# Editing a nanobody against a molybdopterin synthase sulfur carrier subunit

An aspartate on a short helix is the most distinctive residue of this site, with several residues of the starting nanobody's CDR2 gathered around it. The target is the molybdopterin synthase sulfur carrier subunit of Coprothermobacter. All structures and binding changes here are computed, and none has been measured in the lab.

Target sequence: MLVNVLYFGHLREATSKEKETLEVSSEATLGTLIELLEQKYGPEYRRAMDAIRGLRILIDGRDSSILGGTDASLKEGCTVVFLPPIAGG

Starting nanobody: QVQLQESGGGLVQTGGSLRLSCKASGRTSRPAVMAWSRQAPGKQREFVASINFFGGITYYSGSVKGRFTVSRDNAKETVYLQMNDLKPEDSAVYYCAATNGFGPATEPSDFDYWGRGTQVTVSS

The two are predicted to dock like this:
Amino acid sequence: MLVNVLYFGHLREATSKEKETLEVSSEATLGTLIELLEQKYGPEYRRAMDAIRGLRILIDGRDSSILGGTDASLKEGCTVVFLPPIAGG
Amino acid sequence: QVQLQESGGGLVQTGGSLRLSCKASGRTSRPAVMAWSRQAPGKQREFVASINFFGGITYYSGSVKGRFTVSRDNAKETVYLQMNDLKPEDSAVYYCAATNGFGPATEPSDFDYWGRGTQVTVSS
Repeated sequence: MLVNVLYFGHLREATSKEKETLEVSSEATLGTLIELLEQKYGPEYRRAMDAIRGLRILIDGRDSSILGGTDASLKEGCTVVFLPPIAGG
Repeated sequence: QVQLQESGGGLVQTGGSLRLSCKASGRTSRPAVMAWSRQAPGKQREFVASINFFGGITYYSGSVKGRFTVSRDNAKETVYLQMNDLKPEDSAVYYCAATNGFGPATEPSDFDYWGRGTQVTVSS
């Protein structure tokens, strides 16, 4: 199935992309997508993810934490957003 | 569903070292955060250490910081706790914990999955 991924912050640098569409298995979870991205982009992606304290990952605009986190199922055509924290006032 | 299996507990002398392991399995074998907590007799379960998905972000309780090191091997689906300079106060049942949600997790209430625990006893 196809999924859309949006990158922000240092993840744009690590991937050289603002967005992409990826083919994943029909049984893919958020965890399997993250592993696939680590395999695709290597240490630069891992280092960028490790620099982001308080990273949120959204699936179709919803916080993945309430959808099962790394166990959250992905659906055909969904959008996954890697969202670094926004500094508050 | 995440299943957690601890190992490596035992009896050790004050000042000694011990390494705990916890293997994750089940529907997902790579939780977003893995952690250790402990419970001594007559006390509440307390947070010890946690580590994020890739292992680059760690948190420690003040009582163990500088003595304990949490690490994670995602290829083996395992989290470790290296315990150095052990004290009698460290004697407890040590529990592996996990959550599939991203973000800081530094209290027992932050974790959804728990192992059965492994006993660590530090003798004087």

Numbering is sequential along each chain, not an antibody scheme. The aspartate is the target's Asp50. Nearby, the binder's CDR2 and CDR3 meet a nonpolar patch around Ile34, while CDR1 reaches the acidic Glu35 and Glu38 and the loop bearing Thr70 and Asp71. Each step edits the best design so far, called the incumbent, and is compared with it.

## 1. N52D, F54N, G56H and Y59L

In the binder's CDR2, Asn52 and the backbone of Gly56 hydrogen-bond to the target's Asp50, and Tyr59 to its Arg53. Phe54 lies against target Ile34, Glu38, Arg46, Met49 and Asp50. Once all four edits are made, the predicted interaction is undermined. No reliable pose emerges. Placing an acid beside Asp50 and removing the ring are both plausible causes, but their effects cannot be separated.

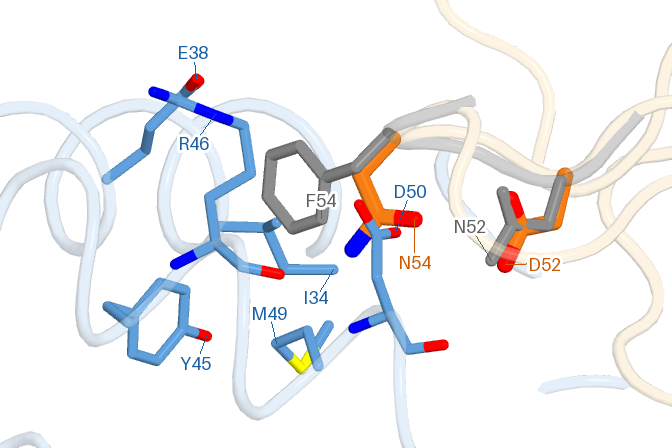
F54N and N52D overlaid on the earlier pose near target Ile34, Met49 and Asp50, with old side chains gray, new ones orange and target residues blue. The close-ups each come from a single predicted structure, whose polar contacts are dashed; some don't hold up in repeat predictions, and the text doesn't count them.

## 2. G55P

The binder's Gly55, in CDR2, only grazes the target's Asp50. Introducing G55P is predicted to lower binding sharply, and the binder's placement becomes uncertain. Proline restricts the backbone and lacks an amide hydrogen, so it probably disrupts the turn beside Asp50.

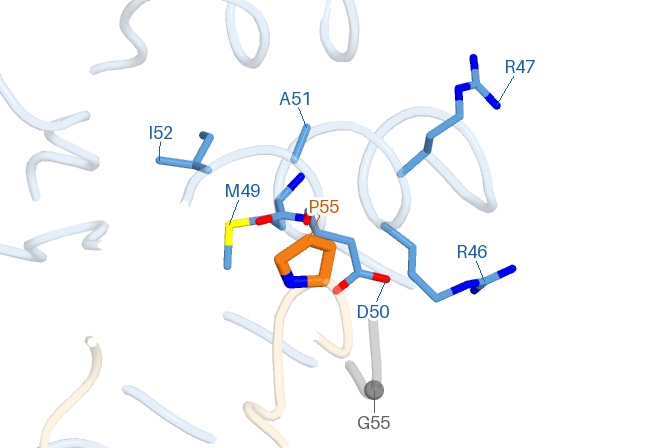
G55P overlaid on the earlier pose near target Met49, Asp50 and Ala51.

## 3. F54W

The binder's Phe54 sits among target Ile34, Glu38, Arg46, Met49 and Asp50. In terms of predicted binding, F54W is a step backward. Tryptophan keeps the same neighbours, and binder Ser29 and Phe102 gain contacts with target Asp71 and Leu55, respectively. However, binder Arg30 loses its salt bridge to Glu38 and its packing against Glu35. The larger ring may crowd this part of the interface.

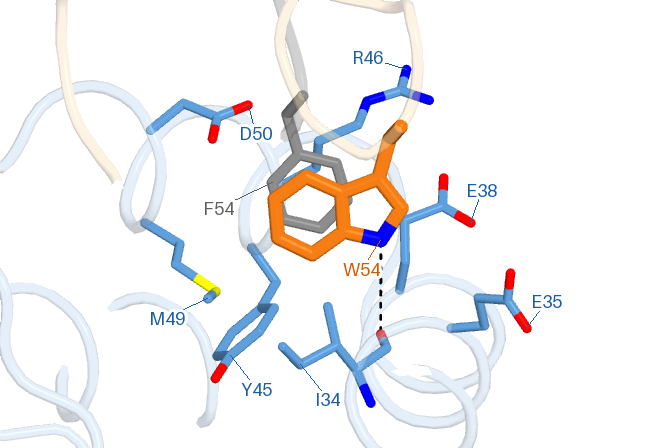
F54W among target Ile34, Glu38, Arg46 and Met49.

## 4. I57D

The binder's Ile57, in CDR2, rests against the target's Asp50 and Arg53. Swapping in I57D is expected to leave a much weaker binder, with no dependable pose. Aspartate could in principle pair with Arg53, but repulsion from Asp50 and the loss of nonpolar surface probably matter more.

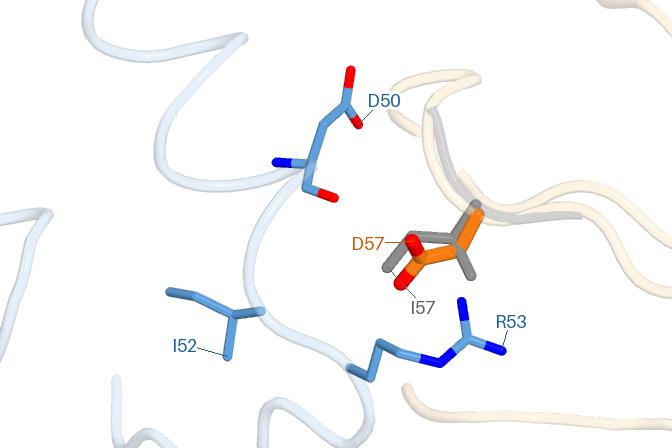
I57D overlaid on the earlier pose near target Asp50 and Arg53.

## 5. R30I

The binder's Arg30, in CDR1, forms salt bridges with target Glu35 and Glu38, and its backbone hydrogen-bonds to Thr70. The computed verdict on R30I is greatly reduced binding. The complex has no settled arrangement. Isoleucine presumably gives up the charge pairing with nothing in return, and its branched shape may suit the loop poorly.

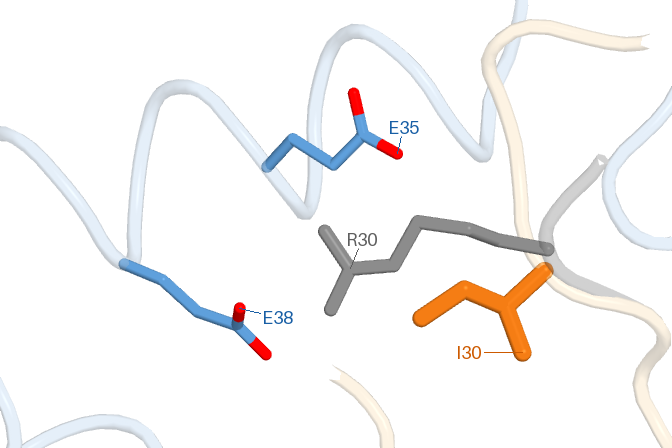
R30I beside target Glu35 and Glu38.

## 6. F54D

This edit puts an acid in place of the binder's Phe54, whose ring covers target Ile34 and Met49 between Glu38 and Asp50. Once F54D is made, the predicted interaction is badly undermined, and no trustworthy pose remains. Aspartate likely leaves the nonpolar patch bare while bringing negative charge close to the target's own acids.

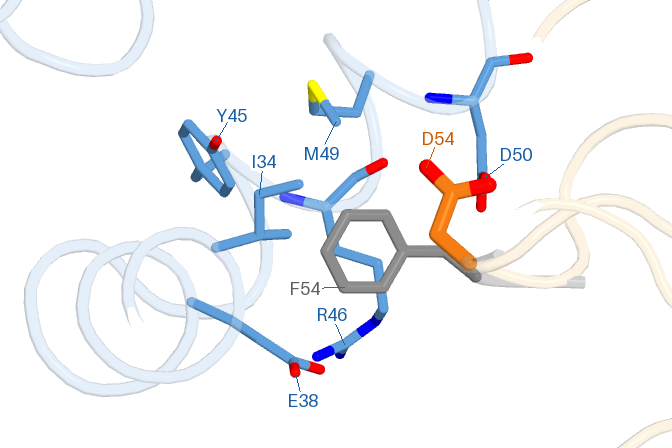
F54D overlaid on the earlier pose near target Ile34, Glu38, Met49 and Asp50.

## 7. G101L

The binder's Gly101, in CDR3, lightly brushes target Ser65 and Gly69. Introducing G101L is predicted to raise binding, and this design becomes the incumbent. Leucine settles against Ser65, and binder Phe53 now reaches Glu35. Meanwhile, binder Gly56 loses its hydrogen bond to Asp50, and binder Ile57 leaves Arg53. The added packing may outweigh those losses in this pose.

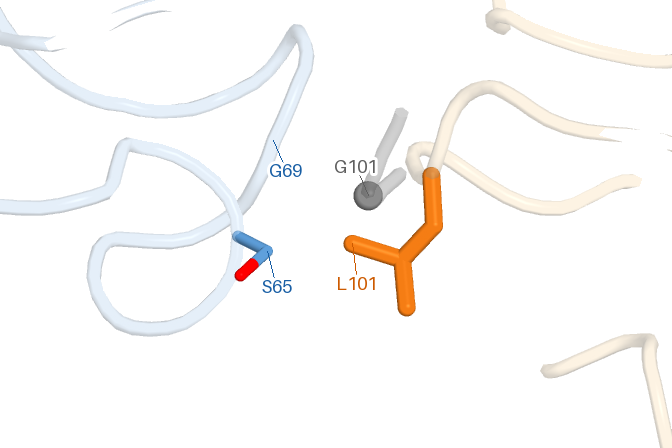
G101L beside target Ser65 and Gly69.

## 8. F53Y

The binder's Phe53, in CDR2, contacts target Ile34, Glu35 and Thr70. In terms of predicted binding, F53Y is a large step backward. Tyrosine retains only Ile34, although binder Ser29 gains contacts with Thr70 and Asp71, and Gly56 recovers its bond to Asp50. With these neighbours, the added hydroxyl seems to displace the ring without finding a partner.

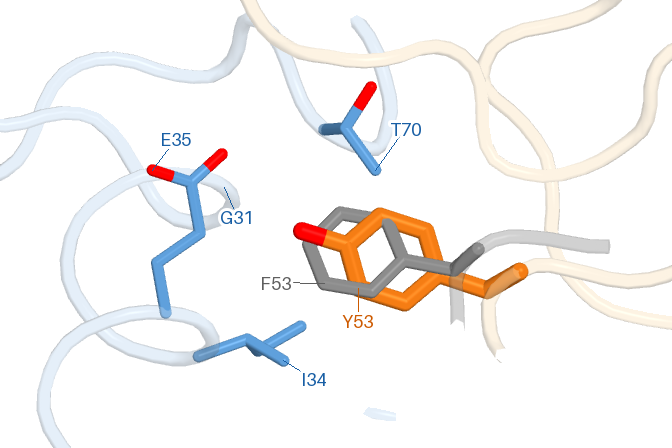
F53Y near target Ile34, Glu35 and Thr70.

## 9. G56L

The binder's Gly56 makes only marginal contact with the target's Asp50. Swapping in G56L is expected to leave a weaker binder. Leucine lies along target Arg46, Arg47 and Asp50, while binder Asn100 stops packing against Thr70. The contacts do not clearly explain the decline.

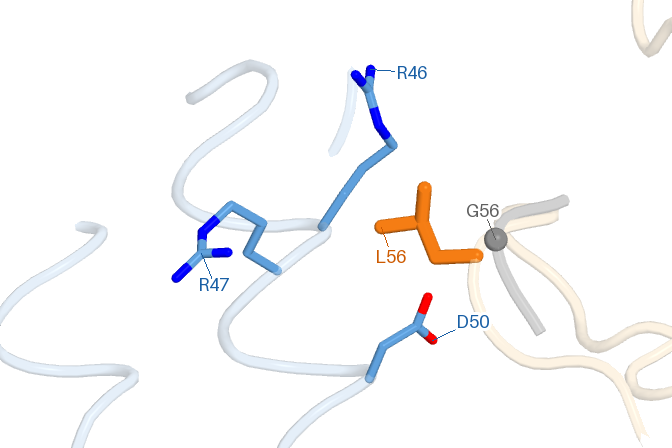
G56L beside target Arg46, Arg47 and Asp50.

## 10. R30K, F53L, L101Q and F102W

The binder's Arg30 pairs with target Glu35 and Glu38, and its Leu101 touches Ser65. Its Phe53 and Phe102 share target Ile34 and Thr70, with Phe53 also reaching Glu35 and Phe102 the target's Ile57. The computed verdict on these edits is greatly reduced binding. No credible pose is found. Resizing both rings may spoil the fit around Ile34, though no single edit can be blamed.

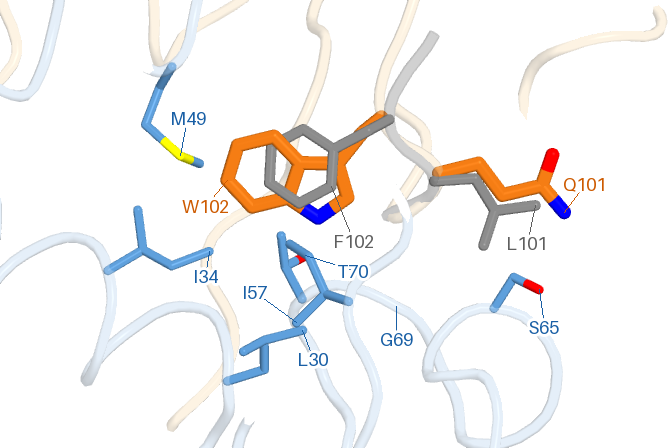
F102W and L101Q overlaid on the earlier pose near target Ile34, Ile57, Ser65 and Thr70.

## 11. T28M, R30H, N100T and F102Q

The binder's Thr28 touches target Asp71, and Arg30 pairs with Glu35 and Glu38. In CDR3, Asn100 lies along target Gly69 to Asp71 and hydrogen-bonds to Thr70, while Phe102 covers target Ile34, Ile57 and Thr70. Once these edits are made, the predicted interaction is severely undermined, and the pose is unresolved. The set probably removes too much charge pairing, hydrogen bonding and nonpolar packing at once.

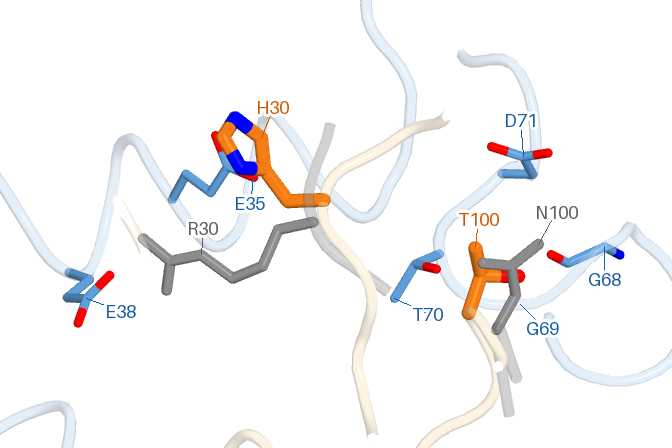
R30H and N100T overlaid on the earlier pose near target Glu35, Glu38, Thr70 and Asp71.

## 12. F54Y

In the incumbent, the binder's Phe54 nestles among target Ile34, Glu38, Tyr45, Arg46 and Met49. Introducing F54Y is predicted to lower binding steeply, leaving no reliable pose. The hydroxyl may be forced into a snug, largely nonpolar spot. That fits the other edits here, since even the bulkier tryptophan costs less than tyrosine or aspartate.

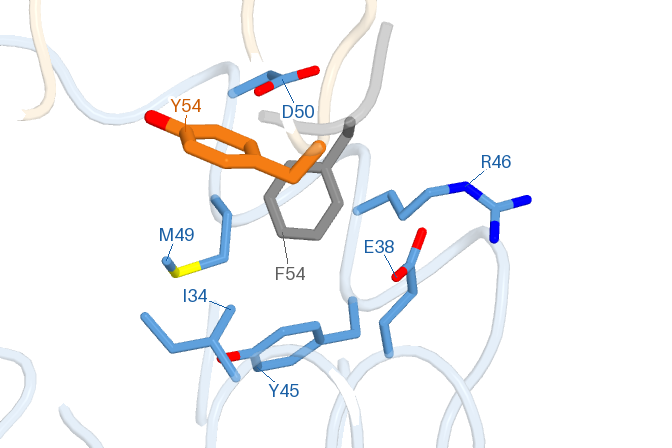
F54Y overlaid on the earlier pose near target Ile34, Tyr45 and Met49.

## 13. R30P, N52K, F53Y and G56L

The binder's Arg30 pairs with target Glu35 and Glu38, and Phe53 contacts Ile34, Glu35 and Thr70. Its Asn52 hydrogen-bonds to the target's Asp50, which Gly56 only skims. In terms of predicted binding, the four edits are an improvement, and all pass into the new incumbent.

Lys52 hydrogen-bonds to the backbone of target Asp50 and Ile52. Tyr53 keeps the old ring's contacts and adds a hydrogen bond to Glu35, while Leu56 lies along Arg46, Arg47 and Asp50. The backbones of Tyr53 and Leu56 both bond to Asp50.

Pro30 gives up the salt bridges but makes a backbone hydrogen bond to Thr70. Binder Arg27 gains hydrogen bonds to Gly68 and Thr70, and Thr28 to Asp71, as Asn100 lets go of Thr70.

F53Y and G56L each lower predicted binding alone, so their value appears to depend on context. Removing Arg30 may free Glu35 for the tyrosine, but the gain belongs to the set.

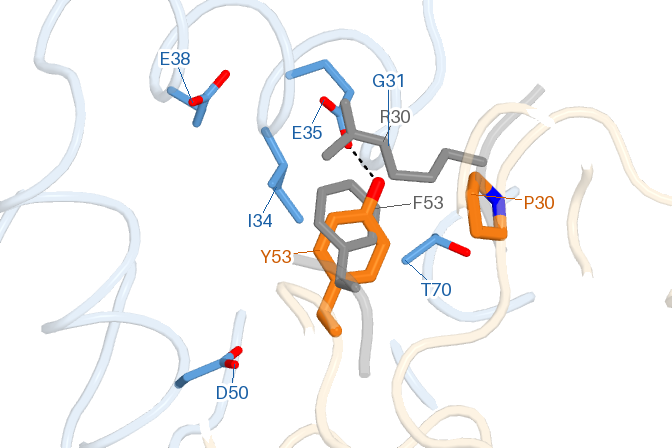
F53Y and R30P near target Ile34, Glu35, Glu38, Asp50 and Thr70.

## 14. L101G

The binder's Leu101 rests against the target's Ser65, and this edit restores the original glycine. Swapping in L101G is expected to leave a stronger binder, which becomes the incumbent. Glycine hardly reaches Ser65, and binder Tyr59 loses its hydrogen bond to Arg53, so the contacts do not account for the gain. Leucine helps in step 7, but the rearranged interface may favor a more flexible CDR3.

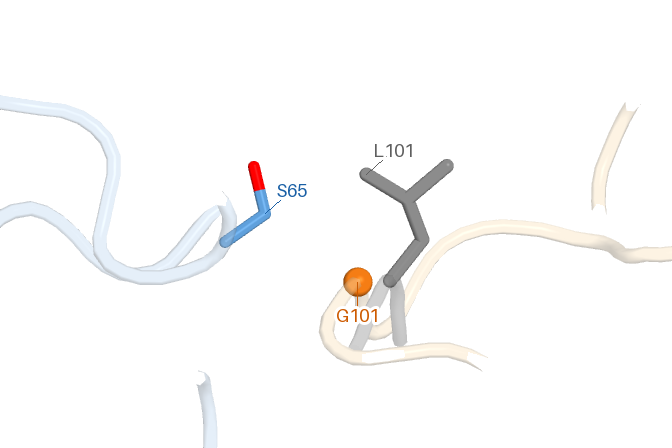
L101G beside target Ser65.

## 15. Y59Q

The binder's Tyr59 now has only a glancing contact with the target's Arg53. The computed verdict on Y59Q is essentially unchanged binding, and the incumbent stays. Glutamine makes no lasting contact with the target, which suggests that this position now contributes little.

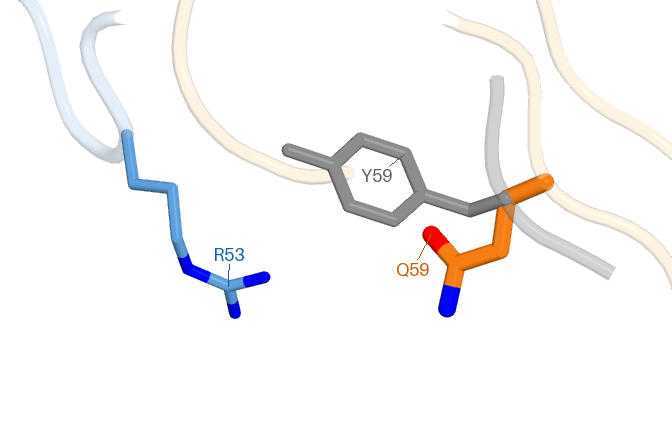
Y59Q near target Arg53.

## 16. Y53N

The binder's Tyr53 lies against target Ile34, Glu35 and Thr70, with its hydroxyl bonded to Glu35 and its backbone to Asp50. Once Y53N is made, the predicted interaction is heavily undermined. Only the backbone bond survives. Asparagine is probably too short and polar to cover Ile34 or reach Glu35.

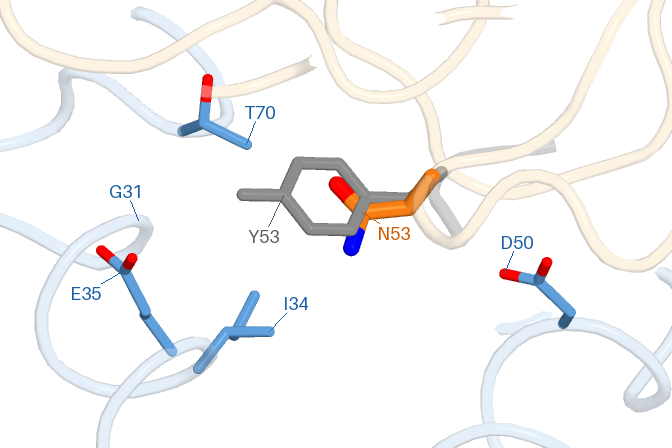
Y53N near target Ile34, Glu35, Asp50 and Thr70.

## 17. K52H

The binder's Lys52 lies against the target's Asp50 and hydrogen-bonds to the backbone of target Asp50 and Ile52. Introducing K52H is predicted to lower binding. Histidine keeps the bond to Asp50 but loses the packing and the bond to Ile52. Shorter and mostly uncharged, it likely cannot match lysine's reach toward these carbonyls.

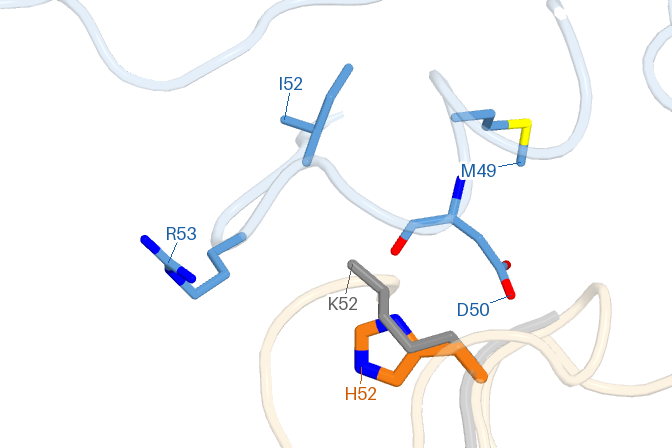
K52H beside target Asp50 and Ile52.

## 18. T28Y, P30Y, P31K and K52R

In the binder's CDR1, the backbones of Thr28 and Pro30 hydrogen-bond to target Asp71 and Thr70, respectively, and Pro31 brushes Thr70. Lys52 bonds to the backbone of target Asp50 and Ile52. In terms of predicted binding, these edits are a large step backward. The binder has no well-defined position. Replacing both prolines may loosen CDR1, and arginine may fit poorly where lysine sits, but neither effect is isolated.

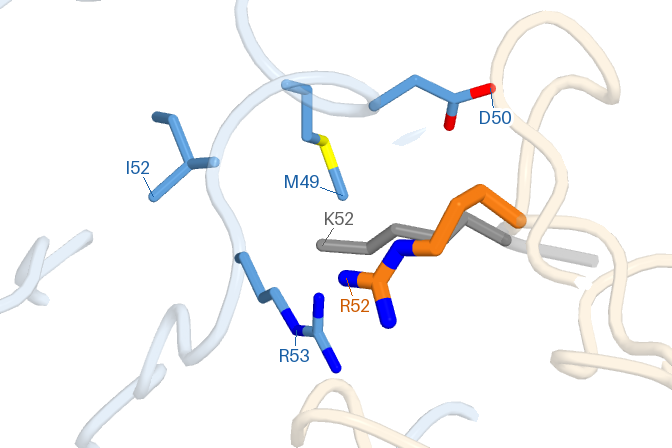
K52R overlaid on the earlier pose near target Asp50, Ile52 and Arg53.

## The final design

The best design overall comes from step 14 and differs from the start by R30P, N52K, F53Y and G56L. It is predicted to bind far better than the starting nanobody, and its interface is modelled with confidence.

Final sequence: QVQLQESGGGLVQTGGSLRLSCKASGRTSPPAVMAWSRQAPGKQREFVASIKYFGLITYYSGSVKGRFTVSRDNAKETVYLQMNDLKPEDSAVYYCAATNGFGPATEPSDFDYWGRGTQVTVSS

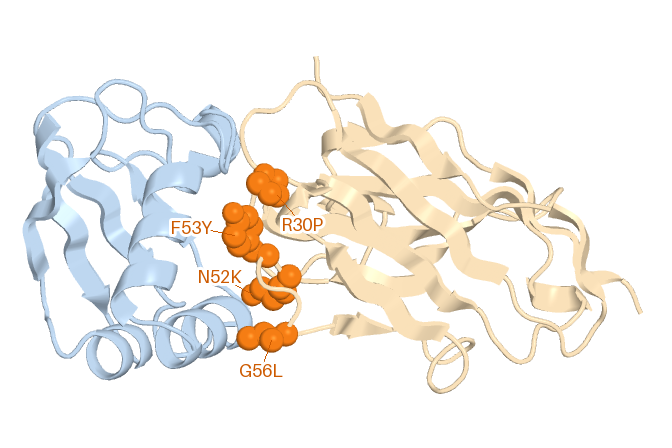
The final complex, with the target pale blue, the binder pale orange and the side chains that differ from the start as orange spheres.

## What this target wants from a binder

The predictions favor aromatic cover for the patch around the target's Ile34. Binder position 54 does best with phenylalanine, and position 53 with a ring, which can be tyrosine when its hydroxyl reaches Glu35. Binder Phe102 completes the patch against target Met49, Leu55 and Ile57, although it is never edited alone.

Around the target's Asp50, they favor a CDR2 turn that offers backbone hydrogen bonds from positions 53 to 56. That turn has glycine at 55 and is flanked by lysine at 52 and nonpolar isoleucine at 57. On the other side, binder Arg27 pairs with target Asp71, and the CDR1 backbone bonds to Thr70 and Asp71.

Pro30, Tyr53 and Leu56 are favored as a set with Lys52, so they should not be assumed to help separately. The choice at binder position 101 also depends on context, and position 59 appears to matter little in the final pose.

The predictions argue against acids near Asp50, proline at binder position 55, a small polar side chain at 53, and a larger or more polar one at 54.